An antibody Fv modelled against a bacterial dihydrolipoamide acyltransferase

A glutamate lies on a strand just short of the target's C-terminus, offering its carboxylate to hydrogen-bond donors. The target comes from the dihydrolipoamide acyltransferase component of a bacterial branched-chain alpha-keto acid dehydrogenase complex. Nothing here is measured: all structures and effects on binding are model predictions.

Target sequence: MPKWGMTMQEGTLAGWEVAVGDSVDEGQPLAAVSTDKVDSDVEAPVSGTVTEICVEKGASVAVGTVLCRIETA

Starting Fv: VH: EVQLVESGPALVKPTQTLTLTCSFSGFSLSTNKLGVSWIRQPPGKALEWLALIFSTDSSDYITYSSSLKTRLTISKDTSKSQVVLTMTNMDPVDTATYYCARTYIERGFGRIYLDLWGRGTLVTVSS VL: QPVLTQPPSASGTPGQRVTISCSGSSSNIERFGVSWYQQVPGTAPKLLIYGDNKRPSGVPDRFSGSKSATSASLAISGLQSEDEADYYCAARLNIYTASLVFGGGTKLTVL

The two are predicted to dock like this:
């Protein structure tokens, strides 16, 4: 299966709930993004293994920024 | 009877490439968050983690010690139940006992631990 | 500077309680804790404690682990002569790579 890249609305990466090598289920919270008004969870779009965390905690993220990569079966 | 056994040359000359093989039995790397790490220990000194390989569903995830990553290559042969480490440009300071160890990454927490170790193999790099 | 710091030595007498510390940072110990390994001289290391305070089958309950902030501690109660060994903590380095680091080790002498 190909790798999945996740993309986001503008905000700040507030933190990660997973680490590289972690196994995740579709819909599982992966990270929190802070915007001007609210924090929101970023959820896994597929089940698989997290193979890369592309954005560090505290970084600004723009629309279309790849946050992490998940490798599926 | 789960075990790992390291094999390779006992003596290597400076600048040569070291190749070590970890042969394991009683478990498989073809499933679930299980891998093999290499660790070395110079005589009388501390343990130093070198590399990790574990299988994902469609490929392998590989990580190296940052200080040594340009010299290391790790690979696996699932059909032979083996993991191979190569280390280029050997130097007398690389003299050590080399261990392979079964490695887990804990689901949900991402903790890494080495639950079963081989007996180790001493590699001496001549001066 | 070392990523994980352990005292180079520790000692105790039979029956006593001894602790061995391991100091790290927010990205390693605080996030992940440590695992502890025992190495009897001339032998391979073996896993002693993982997941904060879990013991593999066969490890006596007189061995325990704890964590506070960016430090971890191994405690050995009811010290026995067979506990004389080197003890290493190890921790995952960060969330971005599946990398492990060992402390410098602590030589425990049973007097």
């Amino acid at each position: 299966m190909p790798k999945w890249g996740m993309t986001m609305q503008e905000g700040t990466l507030a933190g990660w709930e997973v680490a590289v090598g972690d196994s995740v289920d579709e819909g599982q919270p992966l990270a929190a993004v802070s915007t001007d008004k609210v924090d929101s969870d970023v959820e896994a779009p597929v089940s698989g293994t997290v193979t890369e965390i592309c954005v560090e905690k505290g970084a600004s993220v723009a629309v279309g920024t790849v946050l992490c990569r998940i490798e599926t079966a | 009877e789960v075990q790992l056994v390291e094999s390779g040359p006992a003596l290597v000359k400076p600048t040569q490439t070291l190749t070590l093989t970890c042969s394991f039995s009683g478990f498989s790397l073809s499933t679930n968050k299980l891998g093999v790490s290499w660790i070395r220990q110079p005589p009388g000194k501390a343990l130093e983690w070198l590399a990790l390989i574990f299988s994902t569903d469609s490929s392998d995830y590989i990580t190296y010690s940052s200080s040594l990553k340009t010299r290391l290559t790790i690979s696996k042969d699932t059909s032979k139940s083996q993991v191979v480490l190569t280390m280029t440009n050997m130097d007398p300071v690389d003299t050590a006992t080399y261990y392979c160890a079964r490695t887990y990454i804990e689901r949900g927490f991402g903790r890494i631990y080495l639950d079963l170790w081989g007996r180790g193999t001493l590699v001496t790099v001549s001066s | 500077q070392p990523v994980l710091t352990q005292p180079p030595s520790a000692s105790g007498t039979p029956g006593q309680r001894v602790t061995i510390s391991c100091s790290g940072s927010s990205s390693n110990i605080e996030r992940f804790g440590v695992s502890w390994y025992q190495q009897v001289p001339g032998t391979a290391p073996k896993l002693l404690i993982y997941g904060d305070n879990k013991r593999p089958s066969g490890v006596p309950d007189r061995f325990s682990g704890s964590k506070s902030a960016t430090s971890a501690s191994l405690a050995i109660s009811g010290l026995q002569s067979e506990d004389e060994a080197d003890y290493y903590c190890a921790a995952r380095l960060n969330i971005y790579t599946a990398s492990l680091v060992f402390g410098g080790g602590t030589k425990l002498t049973v007097l």

Heavy- and light-chain residues carry the prefixes H: and L:, target residues carry none, and numbering is sequential along each chain. Initially, CDR-H2 meets that glutamate, E71, while CDR-H3 runs along G21 to D25 and CDR-L3 covers W16, A19, V20 and I53. Each trial edits the current lead, which only an improvement replaces.

Trial 1 makes H:K33G in CDR-H1 and H:E106G in CDR-H3, and predicted binding is reduced. The lysine hydrogen-bonds to T49, whereas the glutamate only grazes D22. The variant cannot be placed reliably, but glycine removes the lysine's donor and may loosen both loops.

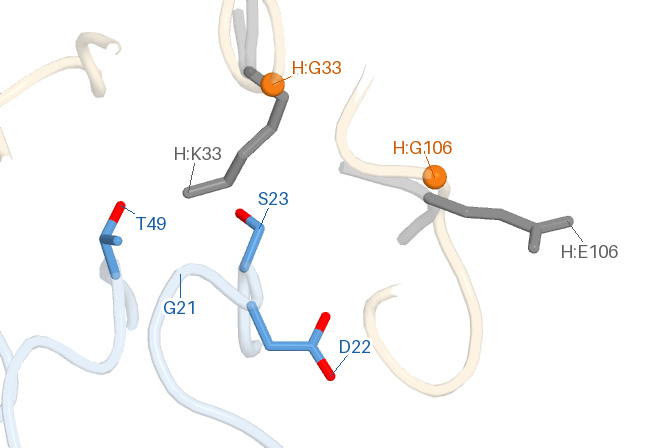
H:K33G and H:E106G overlaid on the earlier pose near G21, D22, S23 and T49, with old side chains gray, new ones orange and target residues blue. Each close-up shows one of several predicted models, with close polar atoms joined by dashes; some don't hold up in repeat predictions, and the text doesn't count them.

Trial 2 pairs H:I105H in CDR-H3 with L:I95F in CDR-L3, and the predicted effect is strongly negative. The heavy-chain isoleucine rests on G21; the light-chain one contacts W16, A19 and I53 and bonds to V20, backbone to backbone. The new pose is uncertain, though aromatic rings may fit these close quarters poorly.

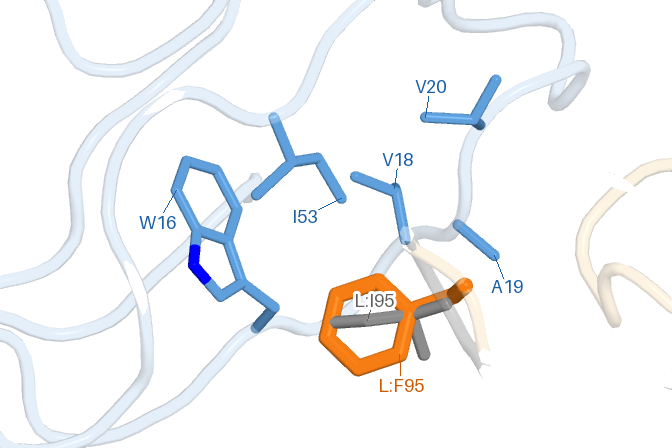
L:I95F overlaid on the earlier pose beside W16, V18, A19, V20 and I53.

With H:F109M in CDR-H3 and L:R31Y in CDR-L1, trial 3 leaves predicted binding essentially unchanged. Before and after, the first position skims D22 and the second W16, E17 and V18. Such peripheral contacts seem to tolerate different chemistry.

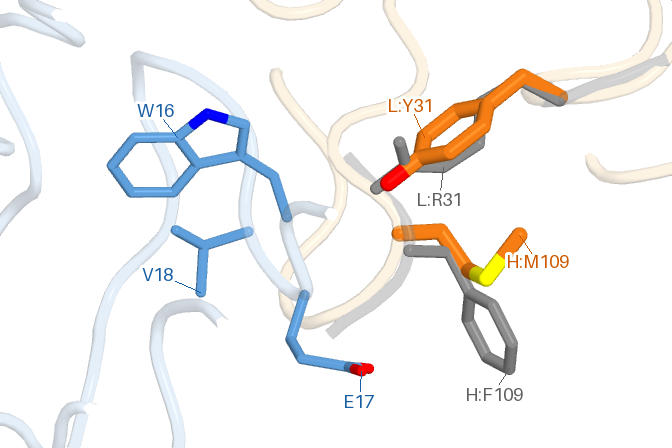
L:R31Y and H:F109M, shown with W16, E17 and V18.

Trial 4, H:I105M with L:R31K, is expected to reduce affinity. No dependable pose emerges. Since lysine preserves the charge at a peripheral position, suspicion falls on exchanging the branched isoleucine over G21 for flexible methionine, although that edit is not isolated.

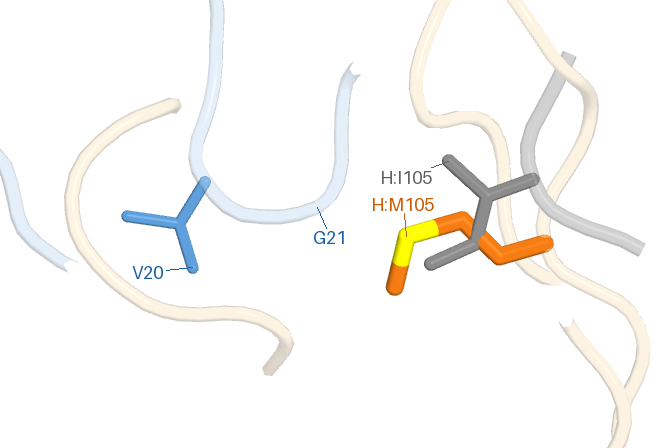
H:I105M beside V20 and G21.

Trial 5 combines H:S59I in CDR-H2 with L:I95F and is inferior by the score. Isoleucine lacks the hydroxyl that serine offers E71, and phenylalanine again adds bulk near W16 and A19. With the pose unresolved, either could be responsible.

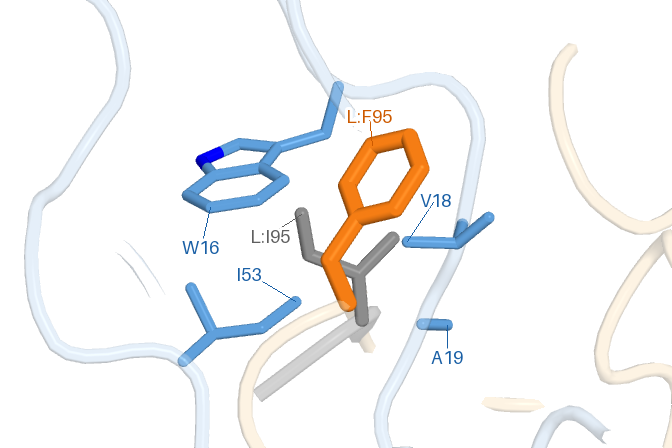
L:I95F among W16, V18, A19 and I53.

In trial 6, H:D57S in CDR-H2 and L:I95P make no appreciable difference to predicted binding. Serine keeps the aspartate's contact with A73 and adds a hydrogen bond to the T72 backbone. Proline retains A19 and the V20 backbone bond but gives up W16 and I53. Gain and loss may cancel, and the starting design remains the current lead.

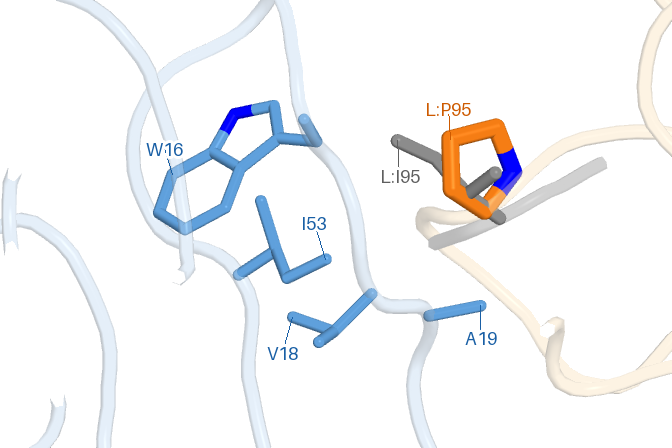
L:I95P with W16, V18, A19 and I53.

Trial 7 introduces H:Y61I in CDR-H2 and L:S99T in CDR-L3, which together are predicted to improve binding greatly. Isoleucine lies against V20, as tyrosine did, and neither residue at L:99 holds a lasting target contact. H:S59 gains a backbone hydrogen bond to E71. A smaller aliphatic group against V20 may let the loop settle, though the credit belongs to the pair. Both edits enter the current lead.

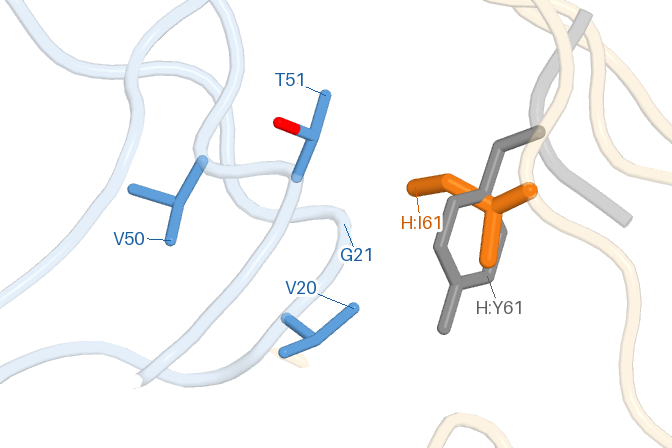
H:Y61I near V20, G21, V50 and T51.

Trial 8 applies H:D57S and L:I95P to this new background, and predicted binding is improved. Beyond its T72 and A73 contacts, serine now bonds to E71 through both backbone and side chain; removing an acid beside that glutamate plausibly also eases repulsion. Proline again keeps A19 and V20 while losing W16 and I53, but L:Y96 reaches W16 and L:R31 bonds to the V18 backbone. The pair is retained, its value evidently depending on the surrounding residues.

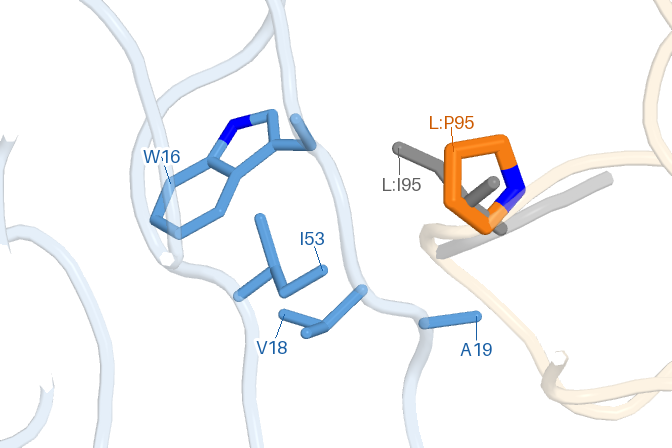
L:I95P alongside W16, V18, A19 and I53.

Trial 9, H:T56V in CDR-H2 with L:R31T, is expected to enhance affinity. Valine trades threonine's hydrogen bond to E71 for packing against T51 and E71, while keeping T49. Its extra methyl group may suit this threonine-lined surface, with neighboring serines already supplying donors. L:T31 lacks the arginine's V18 bond, L:F32 leaves A19 and L:Y96 leaves W16, while the H:G110 backbone gains a bond to D22. Both edits are carried forward.

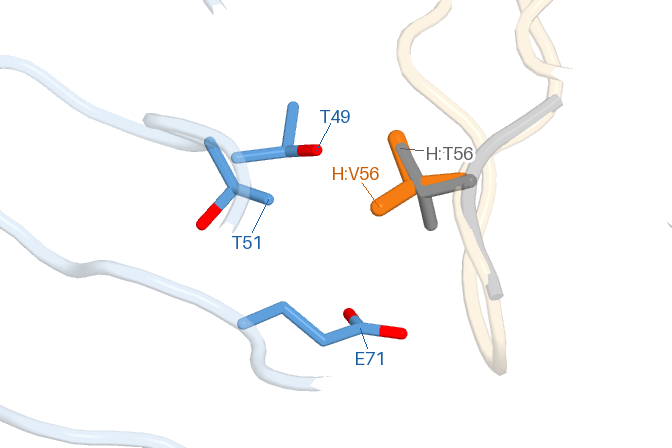
H:T56V with T49, T51 and E71.

For trial 10, H:F54L in CDR-H2 and L:E30G in CDR-L1, the predicted effect is negative. Phenylalanine and leucine alike only brush G21, and L:30 has no persistent contact in either form. Yet H:K33 loses its hydrogen bonds to S23 and T49, suggesting an indirect effect on loop support.

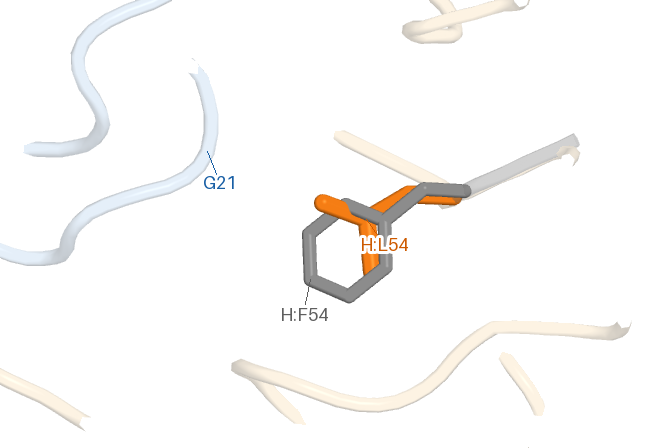
H:F54L beside G21.

Trial 11, H:S59R with H:F109I, is far inferior by the score. Arginine keeps the backbone bond to E71 but loses serine's side-chain bond, and no salt bridge replaces it. H:109 stays marginal, while L:F32 regains A19 and H:G110 releases D22. A short donor appears to fit here better than a long, oppositely charged one.

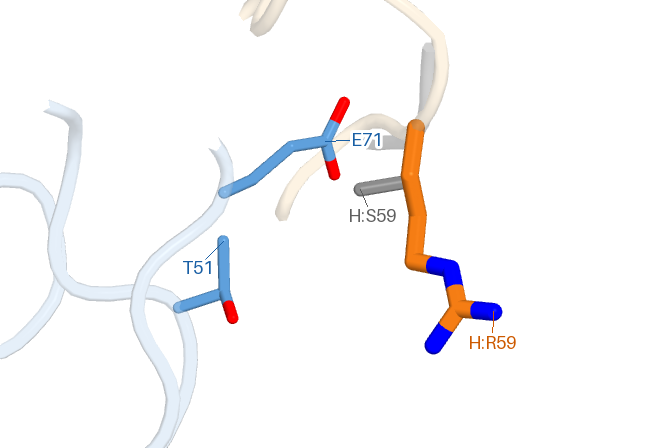
H:S59R near T51 and E71.

H:S57Y and H:I105L, in trial 12, are predicted to impair binding severely. Tyrosine lies across E71, T72 and A73 without serine's hydrogen bonds or its M1 contact. Leucine still meets G21, but the H:R107 salt bridge to D25 and the H:G108 backbone bond to D22 disappear. Either change in shape might displace the loops.

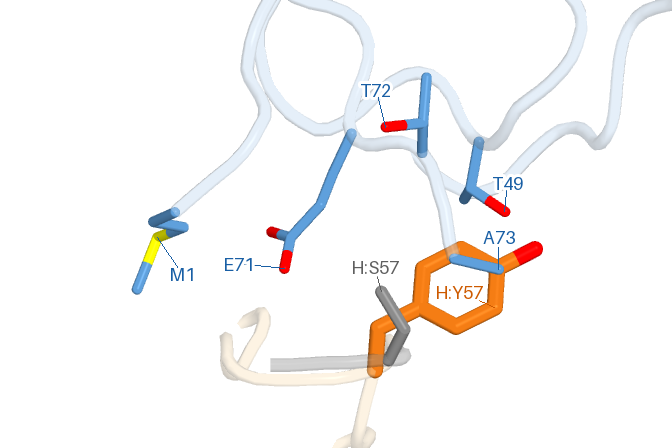
H:S57Y with M1, T49, E71, T72 and A73.

Trial 13 makes H:R107K in CDR-H3 and L:R92I in CDR-L3, and predicted binding is sharply reduced. The heavy-chain arginine rests on S23, pairs with D25 and bonds to Q28; the light-chain one bonds to the V20 backbone. The variant's placement is unreliable, but lysine keeps the charge without the guanidinium's spread of donors, and isoleucine has no side-chain donor.

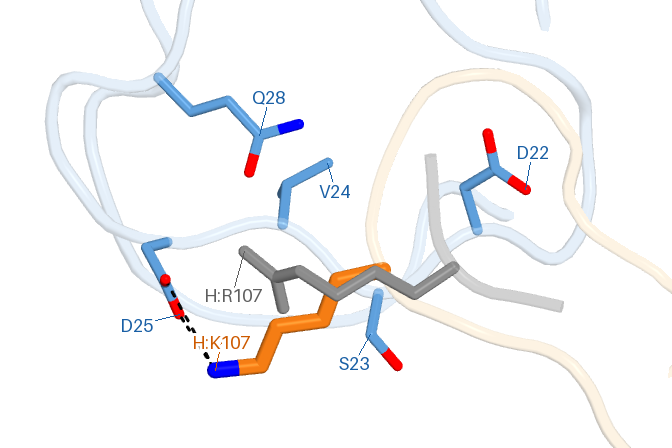
H:R107K near D22, S23, V24, D25 and Q28.

Trial 14 joins H:R107Y to the reversion L:P95I and is expected to reduce affinity greatly. Tyrosine keeps S23 but forfeits D25 and Q28. Isoleucine recovers W16 and I53, yet H:S57, H:S58 and H:S59 each lose hydrogen bonding to E71. The restored packing apparently cannot offset these polar losses.

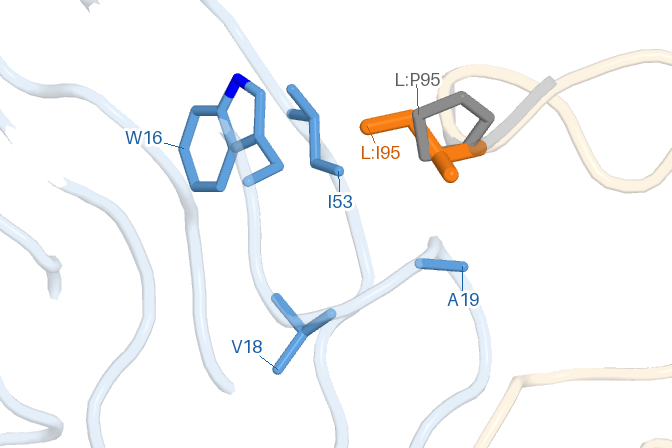
L:P95I among W16, V18, A19 and I53.

In trial 15, H:S58W in CDR-H2 and L:R92E have a strongly negative predicted effect. Tryptophan keeps M1 and the backbone bond to E71 and adds contacts with T72 and A73, but lacks serine's side-chain bond to E71. Glutamate abandons V20 and brings negative charge toward an acidic target. H:S57 loses its bonds to E71 and T72, and H:G110 its bond to D22. New contacts, from H:R107 to the S23 backbone and from H:R111 to A19 and D22, seem insufficient compensation.

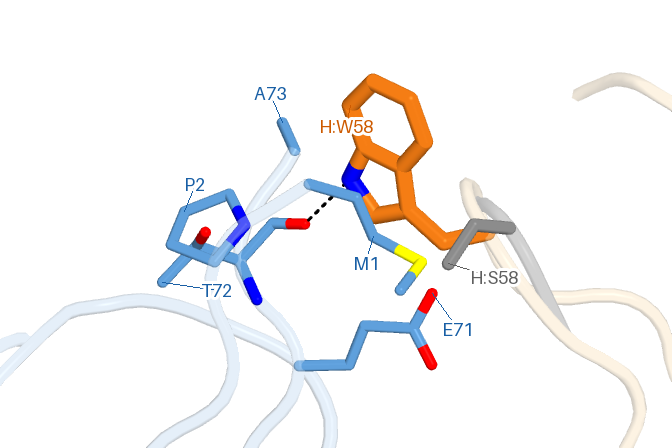
H:S58W with M1, P2, E71, T72 and A73.

The best design is that of trial 9, carrying H:T56V, H:D57S, H:Y61I, L:R31T, L:I95P and L:S99T. It is far superior to the start by the score, and its interface is modelled with confidence.

Final Fv: VH: EVQLVESGPALVKPTQTLTLTCSFSGFSLSTNKLGVSWIRQPPGKALEWLALIFSVSSSDIITYSSSLKTRLTISKDTSKSQVVLTMTNMDPVDTATYYCARTYIERGFGRIYLDLWGRGTLVTVSS VL: QPVLTQPPSASGTPGQRVTISCSGSSSNIETFGVSWYQQVPGTAPKLLIYGDNKRPSGVPDRFSGSKSATSASLAISGLQSEDEADYYCAARLNPYTATLVFGGGTKLTVL

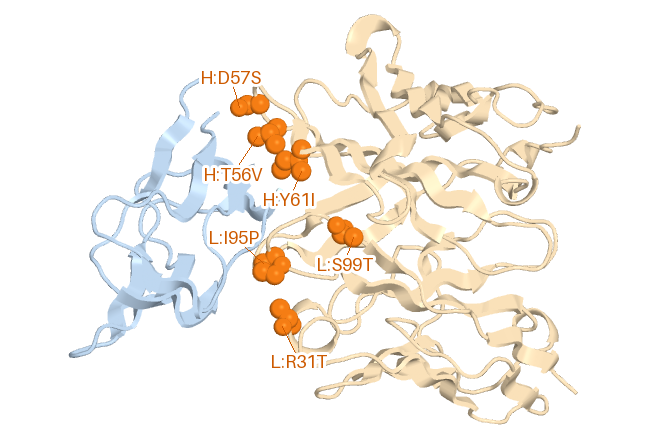
The final complex, with the target pale blue, the binder pale orange and side chains that differ from the start as orange spheres.

Allowing for the paired edits, the predictions favor small hydroxyl side chains at H:57 to H:59 around E71, flanked by branched aliphatic residues at H:56 against T49 and T51 and at H:61 against V20. They favor lysine at H:33 for S23 and T49, isoleucine at H:105 over G21, and arginine at both H:107, for D25 and Q28, and L:92, for the V20 backbone. H:G108 and H:G110 offer their backbones to D22, while compact L:P95 meets A19 and V20 and L:Y96 covers I53 and E56. L:31 appears more permissive. The changes to avoid are bulky replacements for the serines, phenylalanine at L:95, loss of either anchoring arginine, and edits that unsettle H:K33 or H:I105.